The target is an ESX-1 secretion-associated protein from Streptomyces. Its binding site is mostly helical and mixes charged side chains with exposed tyrosines and histidines.

Target sequence: MTASVQPAATNTFAALIACFSRDLAALLGEEQPGDVTPTGFIDLVERGMHFFGAARVDYLQRAGEELDYAVGHLTDALTITGADQRDRLARARTHLRYALETIR

Starting antibody Fv: VH: QVQLVQSGAEVKKPGASVKVSCKASGYTFTGYYANWVRQAPRQGLEWMGMINPANGQTRYAQKFKDRVTMTRDTSTSTVYMELSSLRSEDTAVYYCARKRLYRPGGGLDYWGQGTLVTVSS VL: DIVMTQTPLSLSVTPGQPASISCRSSESLVEPNGFNYLYWYLHKPGQPPQLLIYLADDRVSGVPDRFSGSGSGTDFTLKISRVEAEDVGVYYCMQVLQYPRTFGGGTKVEIK

Computed backbone of the complex, before any changes:
Amino acid sequence: MTASVQPAATNTFAALIACFSRDLAALLGEEQPGDVTPTGFIDLVERGMHFFGAARVDYLQRAGEELDYAVGHLTDALTITGADQRDRLARARTHLRYALETIR
Amino acid sequence: QVQLVQSGAEVKKPGASVKVSCKASGYTFTGYYANWVRQAPRQGLEWMGMINPANGQTRYAQKFKDRVTMTRDTSTSTVYMELSSLRSEDTAVYYCARKRLYRPGGGLDYWGQGTLVTVSS
Amino acid sequence: DIVMTQTPLSLSVTPGQPASISCRSSESLVEPNGFNYLYWYLHKPGQPPQLLIYLADDRVSGVPDRFSGSGSGTDFTLKISRVEAEDVGVYYCMQVLQYPRTFGGGTKVEIK
């Protein structure tokens, strides 16, 4: 079983949405929306946070905690620009990747 | 606005039980674990355990496992911690705590005001 | 259980001077993602504990920038670049990597 190669990371909302929204929606049993905004993406990640955070199994709870960190960084990124925004988004990307890897 | 309001101070004799309540408001109660931490006089903070309010699942620190029971009432958004077979070393301020949505993740950043439980003969 | 050891047990600091608090864990708190699962709290008299720093180095919004956290793996430091009267209290580190969550023994900071 081979993992797919992820695209080279960039630290924008569009890049994170492209990288994570489909997989997270699928894990939640939701349809992939046709147009995902930054706030829509944060809402999706937050739903994942609640769903996995409420799980009885430790590794799923851990994934929920990682999604919580991501929600925090993504929310902060909405109101800032430049290098500070890129930093928040880079941290969010790392938490998102770790959460999805942990769920497997 | 997130608030955690705890029941008032209690005085107990050794061997008794105490039940401390923590009423939550300002957030989705069933979406977050409620945690209990205590601090004995002149001592540090000690994590006791947590409860998932959605389904009642608990996790207790081994030290308290045989004496602590955590419960919740979703209709009143209230969690409870009951500690039995009290000893003088159980004298402490007992805090309920919950992590904050959106900043910071993972930690205990909303705390109740604390409930002093005094165990004396 | 992960044991957290803080040093020093207390600090007496002249106002405006720096302070440095160390926290050591019995097991590594860094995960493959590069984050260190370590928090810093301040417990002021008469108030519940407040979170200052999460994930070793990320300051909570509203916490003054004179507070900074650093470290990786098992050794962590909280620094206060210029101690003020409002900074008096007991500082705790807490690991959030595994259960049970465990705190350091605390470091009391006071003004001399």

Numbering is sequential along each chain; binder residues are marked VH or VL, and unmarked residues belong to the target. All structures and outcomes come from computational prediction, not from experiment.

## Variant 1

With methionine in place of VH Asn52 and asparagine in place of VL Pro32, predicted affinity rises. The methionine, like its predecessor, only grazes target Gly53 and Ala54, while VL position 32 loses most of its packing against Tyr98. These contacts do not explain the gain. Both mutations enter the baseline, the best design so far.

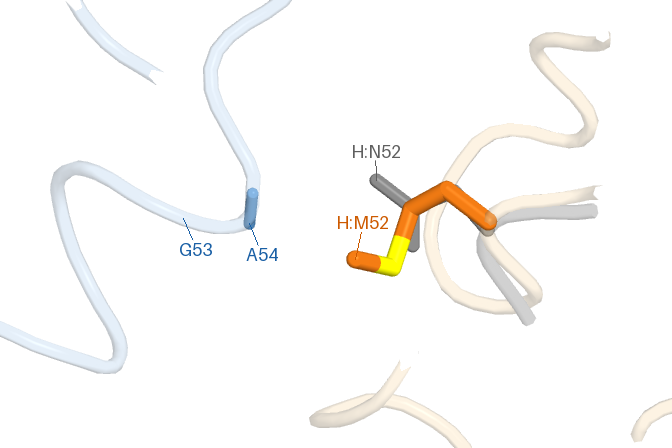
Methionine in place of VH Asn52, with the old side chain gray, the new one orange, and target Gly53 and Ala54 blue. These views use one predicted model apiece and draw its polar contacts as dashes; only those that persist from model to model count as bonds in the text.

## Variant 2

Leucine in place of VL Glu31, with proline in place of VL Asn32, is computed to be favorable. The glutamate's salt bridge to target Arg62 and hydrogen bond to Tyr98 give way to leucine packing against both, and the restored proline again rests on Tyr98. This patch may prefer nonpolar cover, although neither mutation is tested alone. Both carry forward.

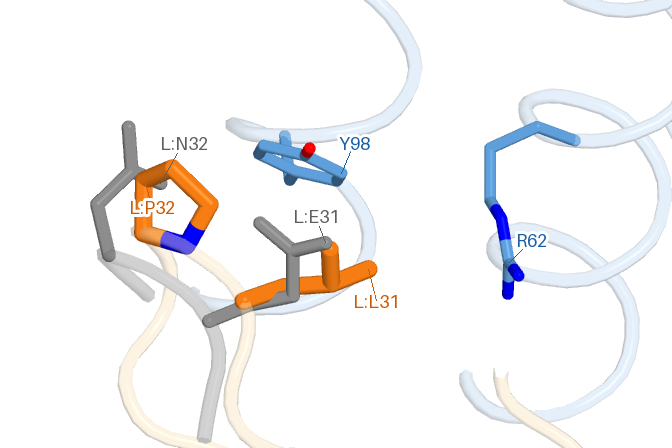
Leucine and proline in place of VL Glu31 and Asn32, beside target Arg62 and Tyr98.

## Variant 3

Glutamate in place of VH Tyr32 and glutamine in place of VL Asp57 give a far poorer predicted binder. The tyrosine's packing against target Met49 and His50 disappears, and neutral glutamine cannot keep the salt bridge to Arg91. VL Asp58 also loses its bridge to Arg88, so the cost may be spread over both chains.

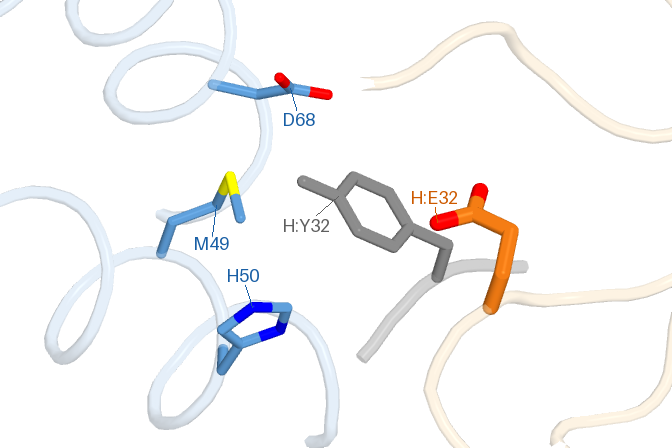
Glutamate in place of VH Tyr32, with target Met49, His50 and Asp68.

## Variant 4

Predicted binding is weaker with methionine in place of VH Arg103 and serine in place of VL Asn33. Neither residue at VH position 103 makes a steady contact here. Serine still lies against target Tyr98 but lacks the hydrogen bond to Glu66, perhaps because it is too short.

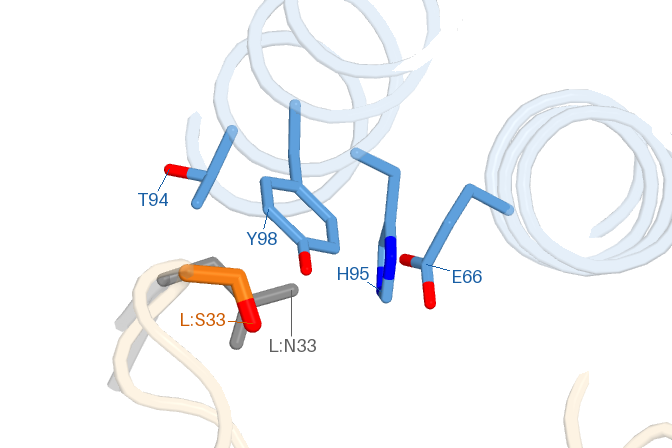
Serine in place of VL Asn33, with target Glu66 and Tyr98.

## Variant 5

Serine in place of VH Met52 and valine in place of VL Leu55 are predicted to destabilize the complex greatly. Valine preserves contact with target Tyr69, but serine gives up the packing that methionine now makes against Ala54. Neighboring hydrogen bonds to Gln61 and the Ala54 backbone also vanish, suggesting that methionine supports the surrounding loops.

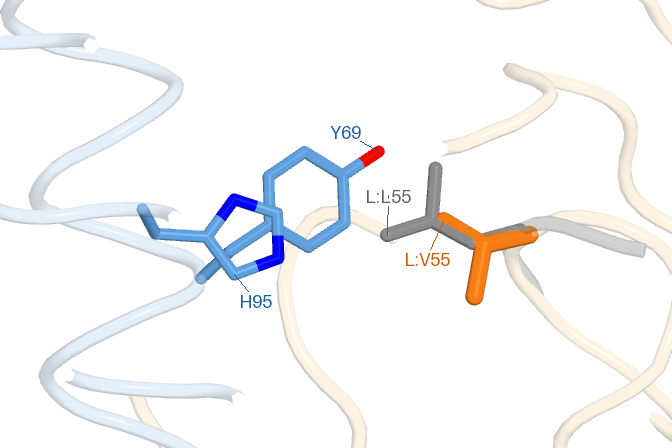
Valine in place of VL Leu55, with target Tyr69 and His95.

## Variant 6

Phenylalanine in place of both VH Gly31 and VH Tyr102 leaves predicted affinity about the same. The first ring adds packing against target His50, while VH position 102 stays in marginal contact. The added packing brings no evident net benefit, and the baseline stands.

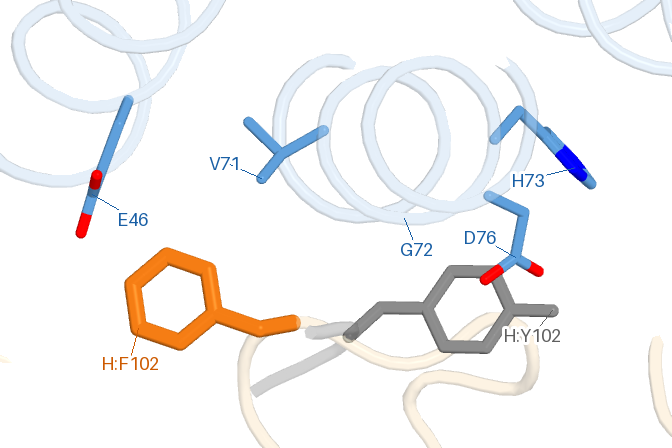
Phenylalanine in place of VH Tyr102, with target Glu46, Val71 and Gly72.

## Variant 7

Phenylalanine in place of both VH Tyr32 and VH Leu101 is computed to be roughly neutral. The former keeps target His50 but loses Met49; the latter trades slight contacts with Glu46 and Met49 for packing against Tyr69. Gain and loss may cancel, and neither mutation is kept.

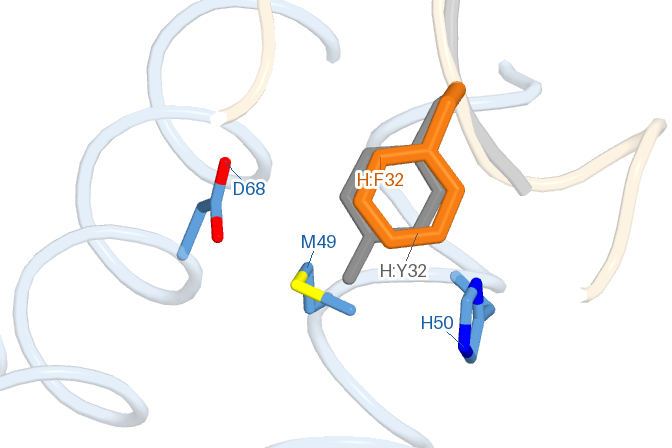
Phenylalanine in place of VH Tyr32, with target Met49 and His50.

## Variant 8

With asparagine in place of VL Phe35 and histidine in place of VL Tyr99, predicted affinity falls. The phenylalanine spans target Arg91, Thr94 and His95, whereas asparagine touches His95 and hydrogen-bonds to Thr94. Histidine drops the tyrosine's hydrogen bond to Glu65. The new polar contact apparently cannot repay these losses.

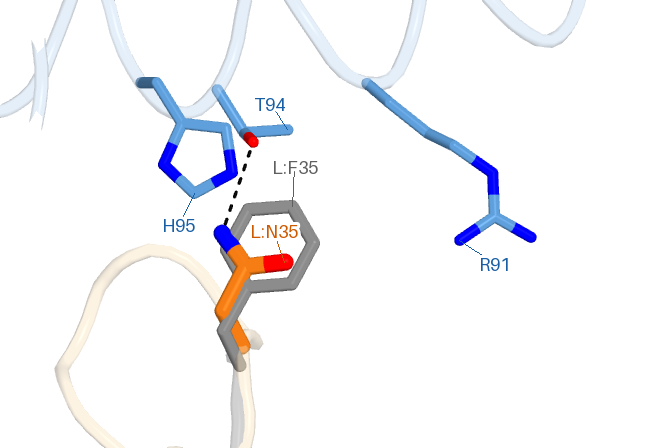
Asparagine in place of VL Phe35, with target Arg91, Thr94 and His95.

## Variant 9

Phenylalanine in place of both VH Asn55 and VL Leu55 is computed to be strongly unfavorable. In the baseline, the asparagine hydrogen-bonds to the target Ala54 backbone and the leucine lies against Tyr69. The variant cannot be placed reliably on the target, so crowding by the rings is only a conjecture.

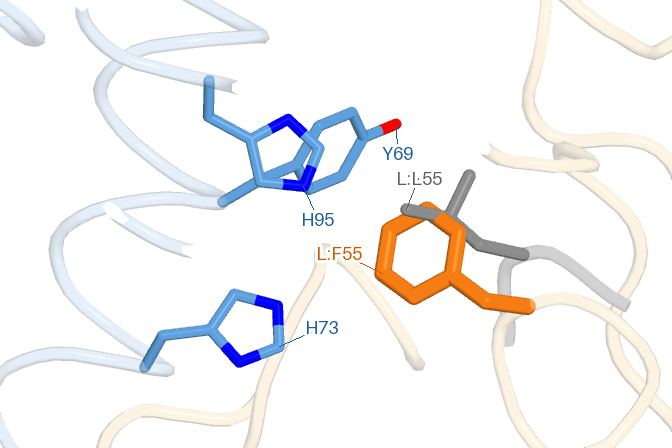
Phenylalanine in place of VL Leu55, with target Tyr69, His73 and His95.

## Variant 10

Predicted binding is much weaker with proline in place of VL Asp57 and leucine in place of VL Val96. Proline removes the charge that pairs with target Arg91 and may distort the loop; the original valine only brushes Arg62 and Tyr69. The modelled complex is too uncertain to reveal new contacts.

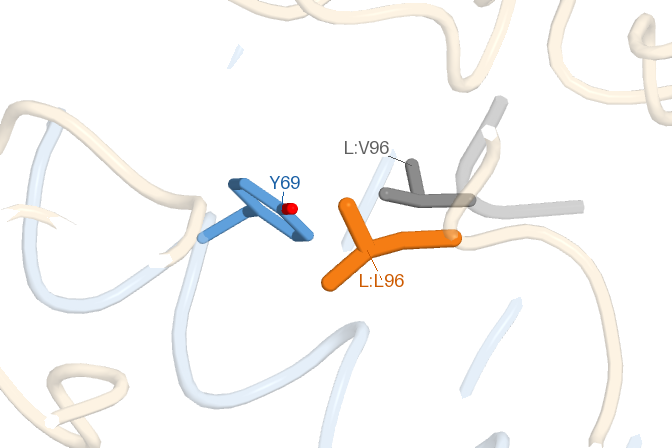
Leucine in place of VL Val96, with target Tyr69.

## Variant 11

Tyrosine in place of VH Gly31 and arginine in place of VL Leu97 are predicted to stabilize the complex. Tyrosine packs against target His50, which glycine scarcely reaches, and VH Leu101 gains contact with Tyr69. Arginine retains the leucine's backbone hydrogen bond to Arg62. Since phenylalanine also covers His50 in variant 6 without net gain, that packing may not be the whole explanation. Both mutations join the baseline.

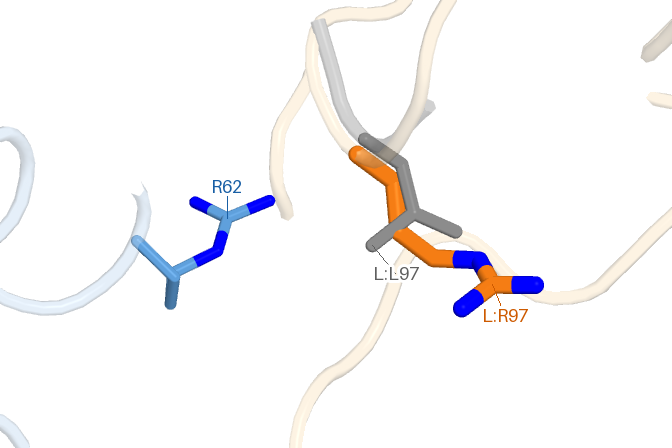
Arginine in place of VL Leu97, with target Arg62.

## Variant 12

The variant with histidine in place of VH Ala54 and aspartate in place of VH Lys99 is a poorer predicted binder. Histidine makes a new contact with target Ala54, but the lysine's hydrogen bond to Tyr69 is lost. Aspartate may also be repelled by the target's Glu65 and Asp68.

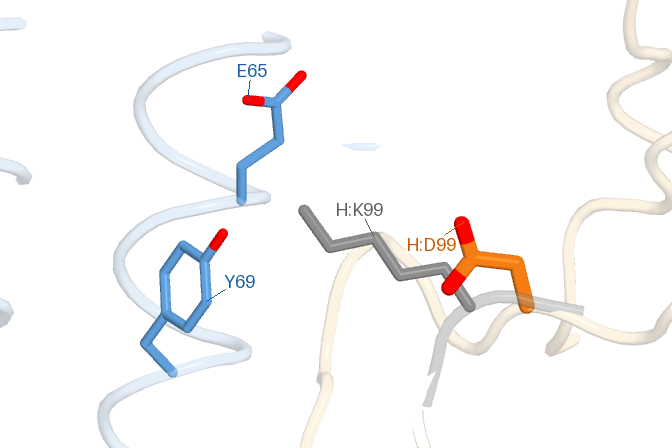
Aspartate in place of VH Lys99, with target Glu65 and Tyr69.

## Variant 13

Predicted affinity falls sharply with tyrosine in place of VH Pro104 and asparagine in place of VL Leu31. The proline's packing against target Thr75 becomes glancing contact with Asp68 and Tyr69, and neighboring contacts rearrange, suggesting that proline shapes this loop. Asparagine keeps Tyr98 but no longer covers Arg62.

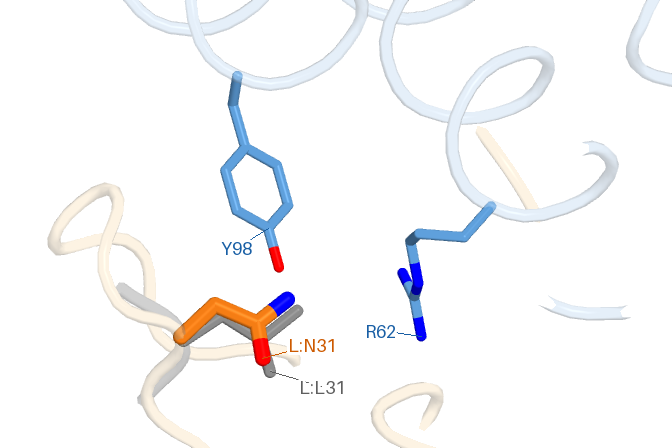
Asparagine in place of VL Leu31, with target Arg62 and Tyr98.

## Variant 14

Serine in place of VL Asn33, now with glutamate in place of VL Asp58, is computed to be unfavorable. Glutamate preserves the salt bridges to target Arg88 and Arg91 and adds packing against the latter. Serine again forfeits the hydrogen bond to Glu66, a plausible cause shared with variant 4, although VH contacts also shift.

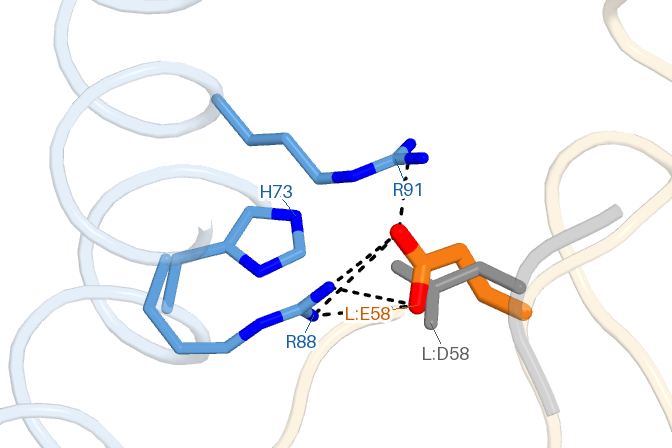
Glutamate in place of VL Asp58, with target Arg88 and Arg91.

## Variant 15

Aspartate in place of VH Asn55 and histidine in place of VH Pro104 weaken predicted binding. Aspartate, lacking the amide donor, loses the hydrogen bond to the target Ala54 backbone and only skims Arg56. Histidine leaves Thr75, much as tyrosine does in variant 13. Either loss could be responsible.

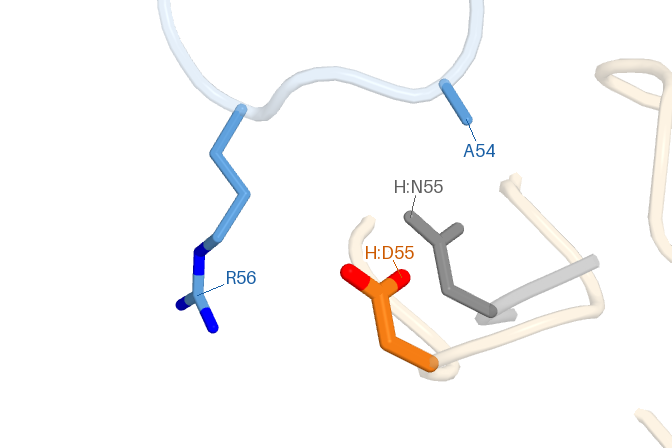
Aspartate in place of VH Asn55, with target Ala54 and Arg56.

## Variant 16

Leucine in place of VL Tyr37 and glycine in place of VL Asp57 yield a much poorer predicted binder. They remove a ring that packs against target Glu66 and Tyr69, its hydroxyl bond to Glu66, and the charge paired with Arg91. No dependable binding arrangement emerges, so the new contacts are unknown.

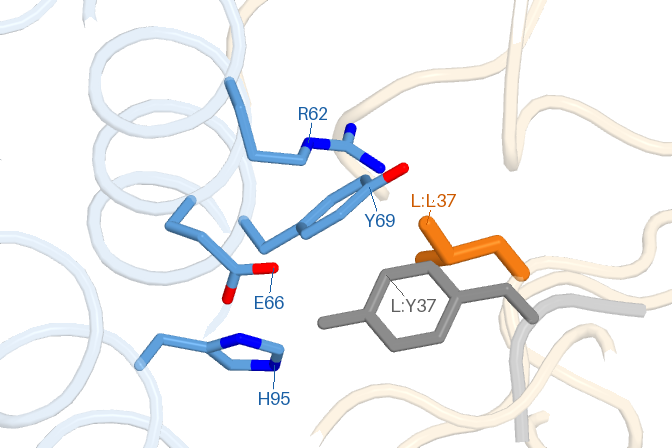
Leucine in place of VL Tyr37, with target Glu66 and Tyr69.

## Variant 17

Histidine in place of VH Tyr33 and arginine in place of VL Tyr37 are predicted to destabilize the complex. Histidine keeps the hydrogen bond to the target Gly53 backbone but not that to Gln61. Arginine stays against Tyr69 and forms salt bridges with Glu65 and Glu66, yet VL Leu31 and VL Arg97 lose hold of Arg62. The added charge pairing seems insufficient to compensate.

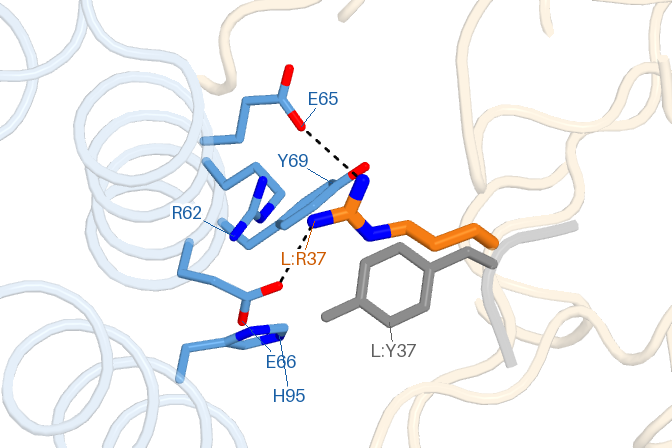
Arginine in place of VL Tyr37, with target Arg62, Glu65, Glu66 and Tyr69.

## Variant 18

With threonine in place of VH Met52 and glutamate in place of VL Phe35, predicted binding is far weaker. Threonine loses contact with target Ala54, and glutamate retains only His95 from the ring's patch, forming no salt bridge with Arg91. As in variant 5, VH Tyr33 loses its bond to Gln61, consistent with a supporting role for methionine.

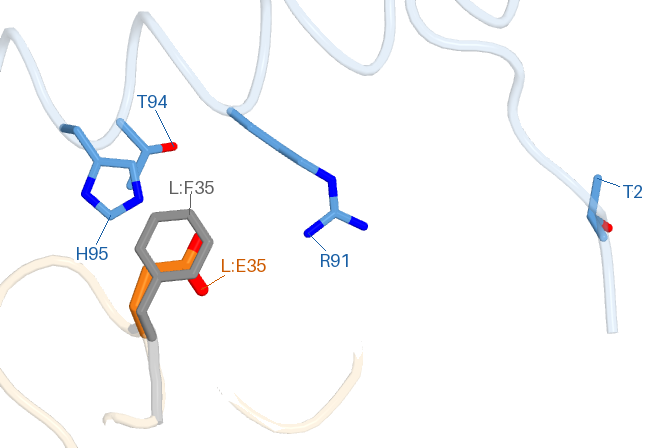
Glutamate in place of VL Phe35, with target Arg91, Thr94 and His95.

## The final design

Variant 11 is the best overall, a far better predicted binder than the start, with a confidently modelled interface. It carries VH Tyr31, VH Met52, VL Leu31 and VL Arg97.

Final sequence: VH: QVQLVQSGAEVKKPGASVKVSCKASGYTFTYYYANWVRQAPRQGLEWMGMIMPANGQTRYAQKFKDRVTMTRDTSTSTVYMELSSLRSEDTAVYYCARKRLYRPGGGLDYWGQGTLVTVSS VL: DIVMTQTPLSLSVTPGQPASISCRSSESLVLPNGFNYLYWYLHKPGQPPQLLIYLADDRVSGVPDRFSGSGSGTDFTLKISRVEAEDVGVYYCMQVRQYPRTFGGGTKVEIK

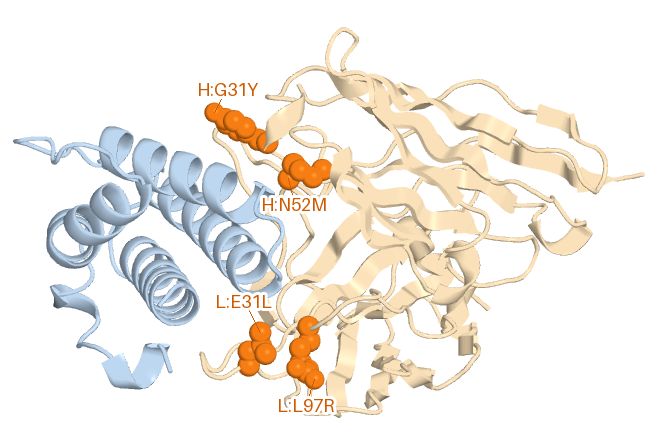
The final complex, with the target pale blue, the binder pale orange and side chains that differ from the start as orange spheres.

Because mutations come in pairs, individual preferences remain inferences. In VL, the predictions favor nonpolar Leu31 and Pro32 over target Tyr98, aromatic Phe35 across target Arg91, Thr94 and His95, and hydrogen bonding from Asn33 and Tyr37 to target Glu66. They also favor acids at VL positions 57 and 58, facing target Arg91 and Arg88.

In VH, they favor rings at positions 31 and 32 beside target His50 and Met49, Tyr33 bonding to target Gln61, and a long Met52 with the donor Asn55 at target Ala54. VH Lys99 and VH Pro104 complete the pattern at target Tyr69 and Thr75. The predictions argue against shortening VH Met52, enlarging VH Pro104, removing the charge of VL Asp57, or exchanging interface rings for charged side chains, even where an opposite charge lies close by.